Side-chain replacements in a nanobody against a CENP-V/GFA domain-containing protein

The target was a CENP-V/GFA domain-containing protein, possibly a single domain of it: MSNIGSCLCHKVKFSVPCEIKTVYHCHCSLCRKQTGTGANAATLVKENQFKWLMGKEYVATYKKETGFTSSFCNRCGSPVPNKINGTNYMWIPLGLLEQPFKPDLKLNFCIESKHDWVVLGDAHKNFAHLPELEEFLKFFE

The starting nanobody binder, numbered sequentially like the target, was: QVQLVESGGGLVQAGGSLRLSCAASGSTLRRYPAGWYRQAPGKQRELVAAIEGPWFKNYADSVKGRFTLSRDNAKNTVYLQMNSLKPEDTAVYYCNVEYDYEYWGQGTQVTVSS

Co-folded model of the target and the binder:
Amino acid sequence: MSNIGSCLCHKVKFSVPCEIKTVYHCHCSLCRKQTGTGANAATLVKENQFKWLMGKEYVATYKKETGFTSSFCNRCGSPVPNKINGTNYMWIPLGLLEQPFKPDLKLNFCIESKHDWVVLGDAHKNFAHLPELEEFLKFFE
Amino acid sequence: QVQLVESGGGLVQAGGSLRLSCAASGSTLRRYPAGWYRQAPGKQRELVAAIEGPWFKNYADSVKGRFTLSRDNAKNTVYLQMNSLKPEDTAVYYCNVEYDYEYWGQGTQVTVSS
């Protein structure tokens, strides 16, 4: 089963031909500022389970001096998938996915950094901070 | 108010090591970018190393493999371990934290003699 995603203007499209089992919300300041909302809602998939369908030429990337990167559609501004450097994983913004799906595991990260006006939904696990990257990736294996 | 206290600079022979420390008060380093910049006489300030959260750590190409940036969240302190020092590493090293404003330490001199 293939999950199709697109940006707001539909010029960037991608597919994730695998079951999405784990999703998360991250409330850290990077994620809040990348999205302009209270959290970043995403999943990770292995690079070989990800395919650009169209519009990769519209993908622009901002890179902070710390090494954080944020990819977005340069026509409409939607955050779009981004490879996590040093790993074989792609970051997938859930809001771009066209079809509904039901994950097995729902996680909240960085709830210590959450703004008070954000209402937490139900999740299987809540974490005050992000774990080290290696530990984080284990949730998506 | 964020206040930064730098320490660990000094004079060292080429090939030697120094460890710079930057202790922060008034904010937690866990959530915000922190790092080290340096400025040699007559040159522009340049990034040496920066850290943000547990995942994002970046180094200037000139120091990769020789310098190690680390953070102790319990002590709210960022460290720069400088090994295999070269005369071109001579500079004033500044600690930087980006919270609601950019905060800078006063700088600590590192001098590497041949």

Every structure and binding outcome here came from computation, and none was measured.

Design 1. Once Arg31→Asp/Glu52→Ile was introduced, the predicted interaction strengthened, and this design became the incumbent. In CDR1, Arg31 had only grazed the target, whereas Asp31 lay against target Cys110 and His129 and hydrogen-bonded to His129 and the Leu130 backbone. In CDR2, Ile52 gave up glutamate's salt bridge to target Lys64 but laid its nonpolar branch along target Thr66, Gly67 and Phe68. The whole binder also shifted, so neither replacement could take sole credit.

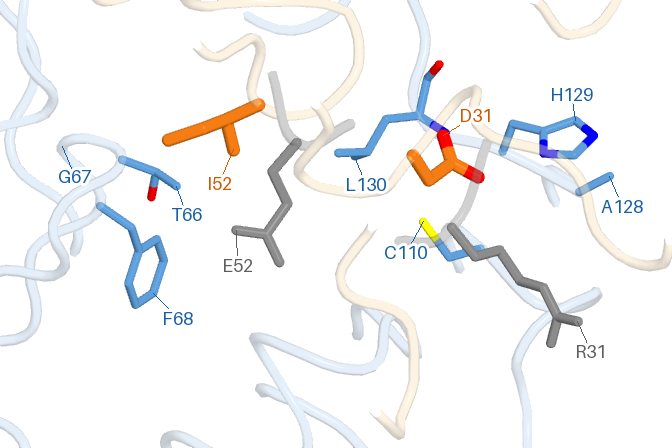
Glu52→Ile and Arg31→Asp with target Thr66, Phe68, His129 and Leu130, showing old side chains in gray, new ones in orange and target residues in blue. Here and below, any dashes link polar atoms that lie close in one sampled model; the text goes by what most predictions agree on, which may be fewer bonds.

Design 2. For Thr28→Ile/Pro54→Gly, the model indicated impaired binding, and the incumbent stayed. Binder position 28 went from a faint touch on target Glu112 to no steady contact. The ring of Pro54 had rested on target Leu130, while glycine merely brushed target Glu132. Removing the ring plausibly cost both a nonpolar contact and some stiffness in CDR2.

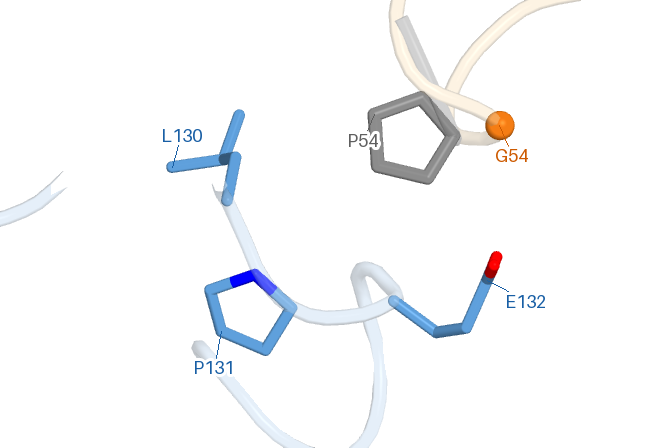
Pro54→Gly with target Leu130, Pro131 and Glu132.

Design 3. The Pro33→Glu/Tyr99→Glu variant was predicted to bind more avidly than the incumbent, and it took over. Glu33 kept proline's contact with target Leu30 and added a salt bridge to target Lys64 and a hydrogen bond to target Thr66. These were the polar partners Glu52 had once served, now reached from CDR1. Position 99 in CDR3 bonded to target Ser29 through its backbone both before and after, which made Glu33 the likelier contributor.

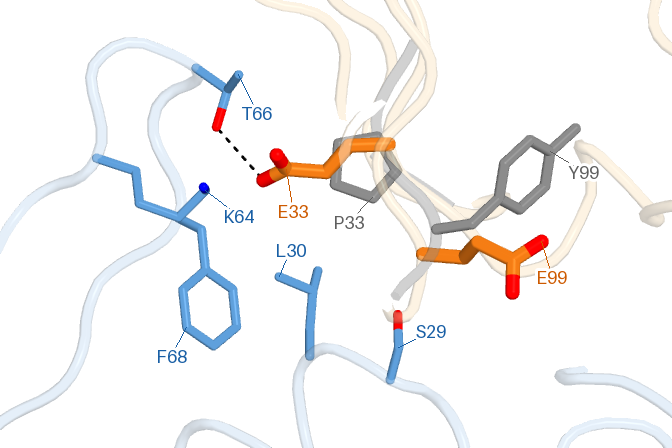
Pro33→Glu and Tyr99→Glu with target Ser29, Leu30, Lys64 and Thr66.

Design 4. With Tyr32→Gln/Ile52→Met in place, the predicted interaction was essentially unaltered, and the incumbent was kept. Binder position 32 exchanged a hydrogen bond to target Ser113 for one to target Ser29. Methionine covered the same target stretch as isoleucine, Thr66 to Phe68, suggesting that either sizeable nonpolar side chain could fill the space.

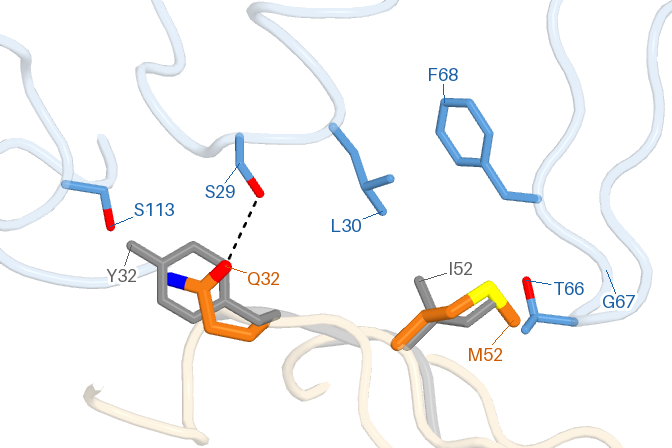
Ile52→Met and Tyr32→Gln with target Ser29, Thr66, Gly67, Phe68 and Ser113.

Design 5. The calculation for Ala50→Ile/Ile52→Ala pointed to impaired binding, so neither replacement was retained. Ile50 touched target Thr66, as alanine already had. Ala52 lost target Gly67 and Phe68 and scarcely reached Thr66, while binder Asn58 lost its bond to the Thr66 backbone. Extra bulk at 50 apparently could not make up for its removal at 52.

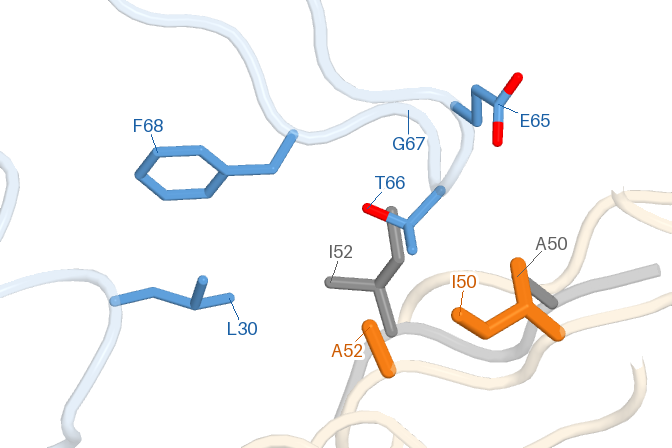
Ile52→Ala and Ala50→Ile with target Thr66, Gly67 and Phe68.

Design 6. The Asp31→Glu/Asp100→Ser variant was expected to bind less avidly than the incumbent and was dropped. The longer Glu31 still bonded to target His129, but missed the target's Leu130 backbone and brought its charge near target Glu112. In CDR3, Asp100 had made a salt bridge to target Arg32 and hydrogen bonds to target Lys33 and His115, whereas serine just skimmed Lys33. Either loss could have mattered.

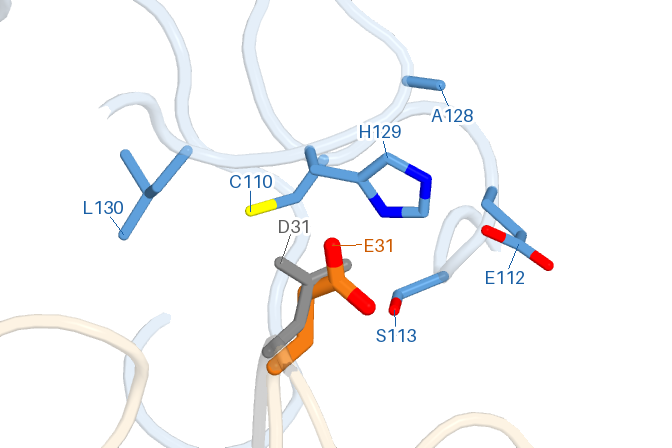
Asp31→Glu with target Cys110, Glu112, His129 and Leu130.

Design 7. After Asp31→Asn/Glu98→Asp, the modelled interaction weakened greatly, and the incumbent stood. Neutral Asn31 bonded to target Ser113 and the Ala128 backbone in place of His129 and Leu130. The shorter Asp98 in CDR3 left target Lys64 for Ser29. Although binder Glu99 took over that salt bridge, binder Asp100 lost its own with target Arg32. Chemically modest replacements thus seemed to have rearranged the polar network of two loops.

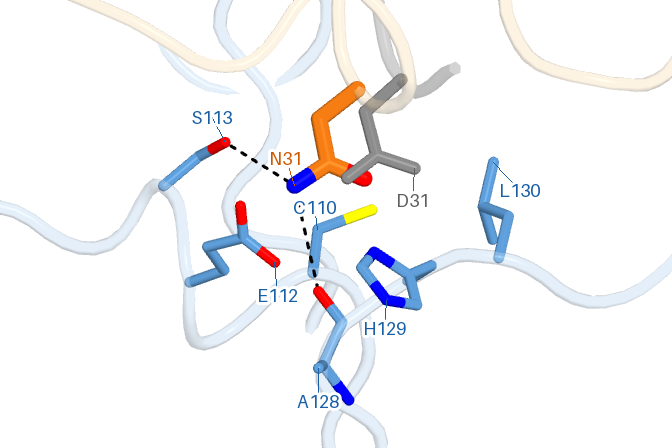
Asp31→Asn with target Ser113, Ala128, His129 and Leu130.

Design 8. Modelling of Ala50→His/Phe56→Leu gave impaired binding, leaving the incumbent in place. His50 still lay on target Thr66, but binder Ile52 lost target Gly67 and binder Asn58 again lost the Thr66 backbone, perhaps through crowding. Also in CDR2, Phe56 had reached the nonpolar target residues Ile84 and Leu133, while the smaller leucine met only Gly67.

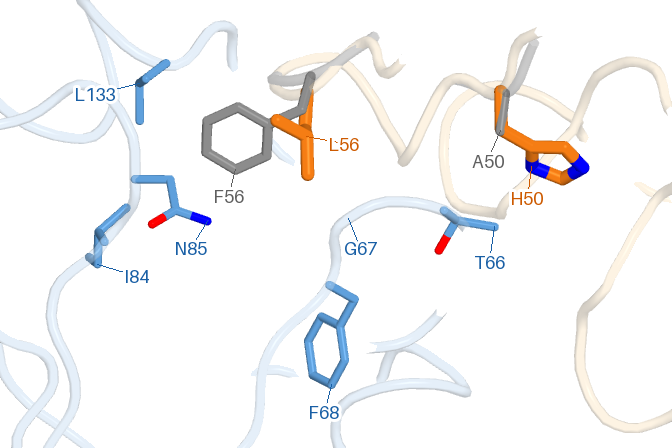
Phe56→Leu and Ala50→His with target Thr66, Gly67, Ile84 and Leu133.

Design 9. The Asp31→Tyr/Glu33→Tyr variant was predicted to bind less avidly than the incumbent and was set aside. Tyr31 leaned on target His129 and Tyr33 on target Leu30, but the hydrogen bonds of both acids disappeared, as did the salt bridge to target Lys64. Aromatic surface appeared a poor substitute for carboxylates facing these polar partners.

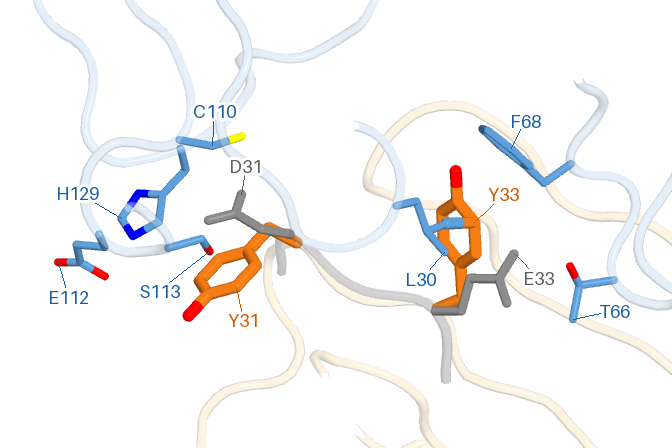
Asp31→Tyr and Glu33→Tyr with target Leu30, Thr66 and His129.

Design 10. Once Ala50→Pro/Ile52→Val was introduced, the predicted interaction weakened greatly, and the pair was discarded. Both original residues had sat against target Thr66, but the variant could not be placed on the target reliably, so no new contacts could explain the result. Proline lacks a backbone NH and might have disturbed the strand leading into CDR2, and valine had less reach than isoleucine.

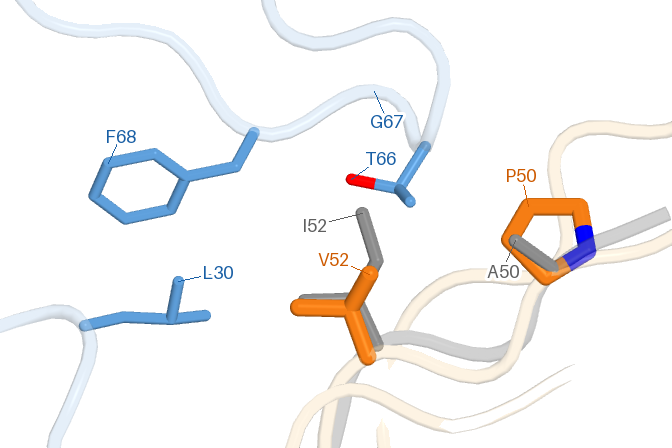
Ile52→Val and Ala50→Pro with target Leu30, Thr66, Gly67 and Phe68.

Design 11. For Tyr32→Asn/Ala34→Val, the model indicated improved binding, making this the new incumbent. Asn32 hydrogen-bonded to target Ser29 in place of Ser113, binder Glu98 gained a backbone bond to Ser29, and framework Leu47 met target Thr66. Position 34 had no steady target contact either way. Gln32 had also reached Ser29 in design 4 without a predicted gain, so that bond alone was an incomplete explanation. The shorter amide, or valine supporting CDR1 from within, might have helped.

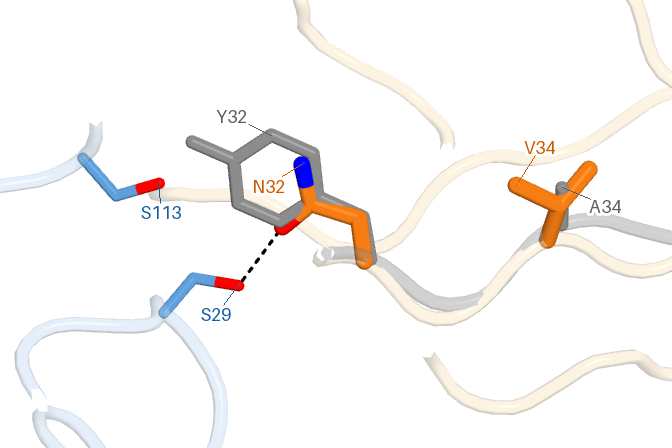
Tyr32→Asn and Ala34→Val with target Ser29 and Ser113.

Design 12. The Gly53→Phe/Lys57→Thr variant was expected to bind less avidly than the incumbent and went no further. Phe53 added contacts with target Cys28, Leu30 and Leu130 where glycine had made none, and position 57 remained without a steady partner. However, binder Asp31 lost target Cys110 and the Leu130 backbone, and binder Thr28 lost its bond to target Glu112. The new ring may have made room for itself at CDR1's expense.

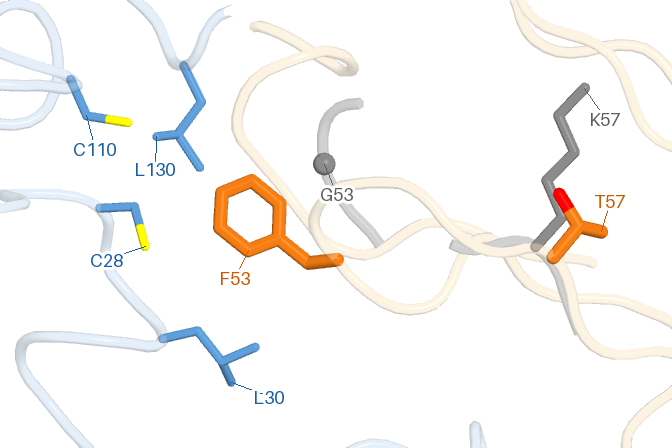
Gly53→Phe and Lys57→Thr with target Cys28, Leu30, Cys110 and Leu130.

Design 13. With Trp55→Asp/Asp100→Glu in place, the modelled interaction weakened sharply, and the incumbent remained. In CDR2, Trp55 had spread across target Leu130, Glu132, Leu133 and Phe136 and bonded to the Pro131 backbone. Aspartate surrendered all this and set a negative charge beside Glu132. Glu100 kept target Arg32 and Lys33 but lost His115. Stripping a largely nonpolar patch of its aromatic cover was probably the heavier cost.

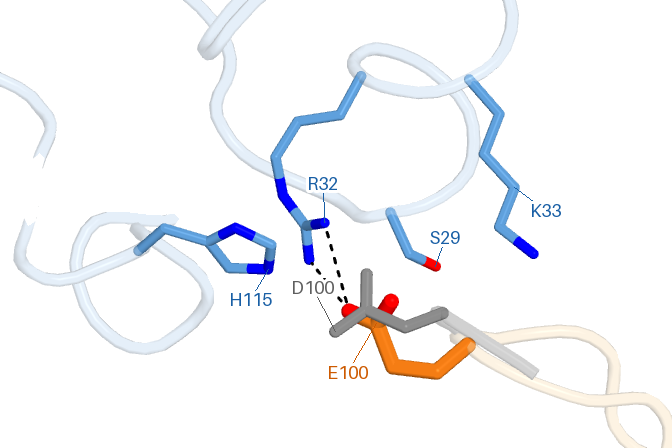
Asp100→Glu with target Arg32, Lys33 and His115.

Design 14. The calculation for Pro54→Ala/Asp100→Ser pointed to severely impaired binding, and neither replacement was kept. Ala54 retained target Glu132 but lost proline's contacts with target Leu130 and Pro131. Ser100 held its backbone bond to target Lys33, yet lost His115 and offered Arg32 only a hydrogen bond in place of a salt bridge. The damage could have come from either loop.

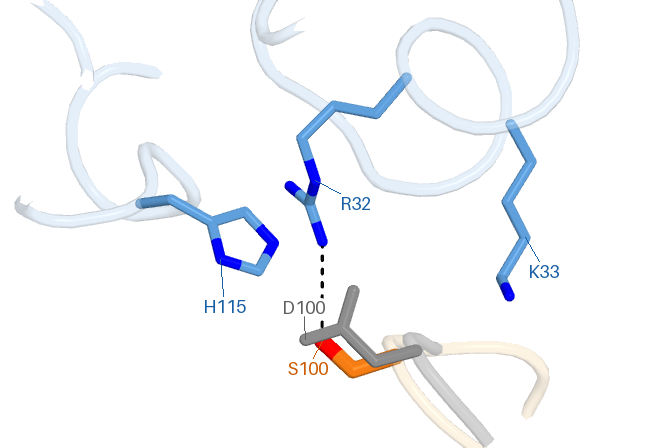
Asp100→Ser with target Arg32, Lys33 and His115.

Design 15. The Asp31→Thr/Trp55→Tyr variant was predicted to bind far less avidly than the incumbent and was dropped. Thr31 stayed against target Cys110 and His129 but made neither of aspartate's hydrogen bonds. Tyr55 left the target's Leu130–Phe136 patch for Ile84, and binder Asn32 lost target Ser29. Being aromatic seemed insufficient at 55, where the indole's breadth and NH donor had suited the site.

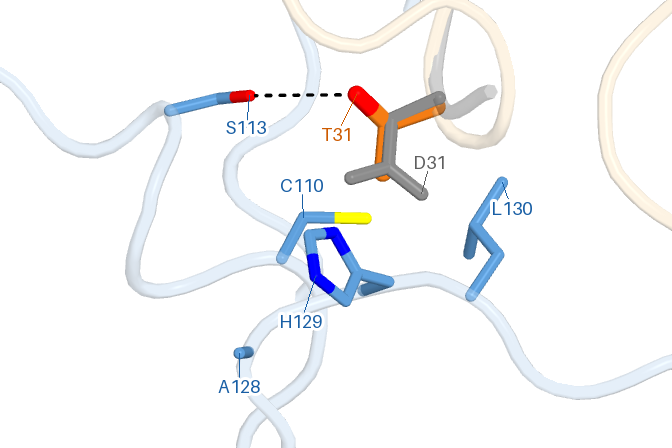
Asp31→Thr with target Cys110, His129 and Leu130.

Design 16. After Pro54→Leu/Asp100→Glu, the predicted interaction weakened greatly, and the incumbent stayed. This time Glu100 preserved the bonds to target Arg32, Lys33 and His115. Leu54 touched only target Glu132, and binder Asp31 lost target Cys110 and the Leu130 backbone. Suspicion therefore fell mainly on position 54. Glycine, alanine and leucine had all lost Leu130, suggesting that proline's shape mattered more than size or hydrophobicity.

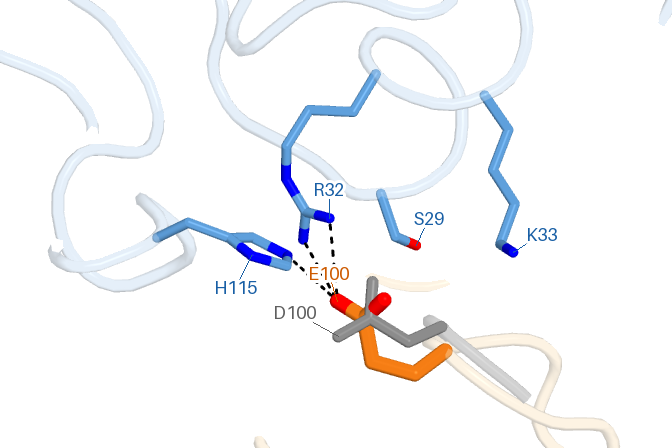
Asp100→Glu with target Ser29, Arg32, Lys33 and His115.

The best overall was design 11, carrying Arg31→Asp/Tyr32→Asn/Pro33→Glu/Ala34→Val/Glu52→Ile/Tyr99→Glu. It had a confidently modelled interface and was predicted to bind far better than the starting nanobody.

Its sequence was: QVQLVESGGGLVQAGGSLRLSCAASGSTLRDNEVGWYRQAPGKQRELVAAIIGPWFKNYADSVKGRFTLSRDNAKNTVYLQMNSLKPEDTAVYYCNVEEDYEYWGQGTQVTVSS

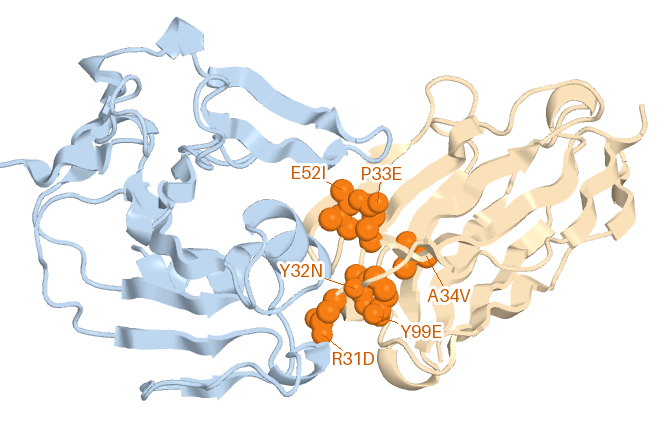
The whole final complex, with the target in pale blue, the binder in pale orange and side chains that differ from the start as orange spheres.

Replacements always came in pairs, so the preferences at single positions remained inferences. On the polar side, the predictions favored acidic binder residues: Asp31 for target His129 and the Leu130 backbone, Glu33 and Glu98 for target Lys64, and Asp100 for target Arg32 and His115. Glutamate could reproduce the contacts at 100, but appeared only in designs that fared worse. Binder Asn32, facing target Ser29, was favored together with Val34.

On the nonpolar side, the predictions favored a small Ala50 beside a larger Ile52, or possibly methionine, along target Thr66 to Phe68. They also favored binder Pro54 against target Leu130 and Pro131, and Trp55 across the target's Leu130–Phe136 patch, with Phe56 retained next to it. They argued against bulk at binder positions 50 and 53, proline at 50, a shortened side chain at 52, the loss of Pro54 or Trp55, and exchanges that broke the polar bonds of the acidic residues, even ones as modest as aspartate to asparagine.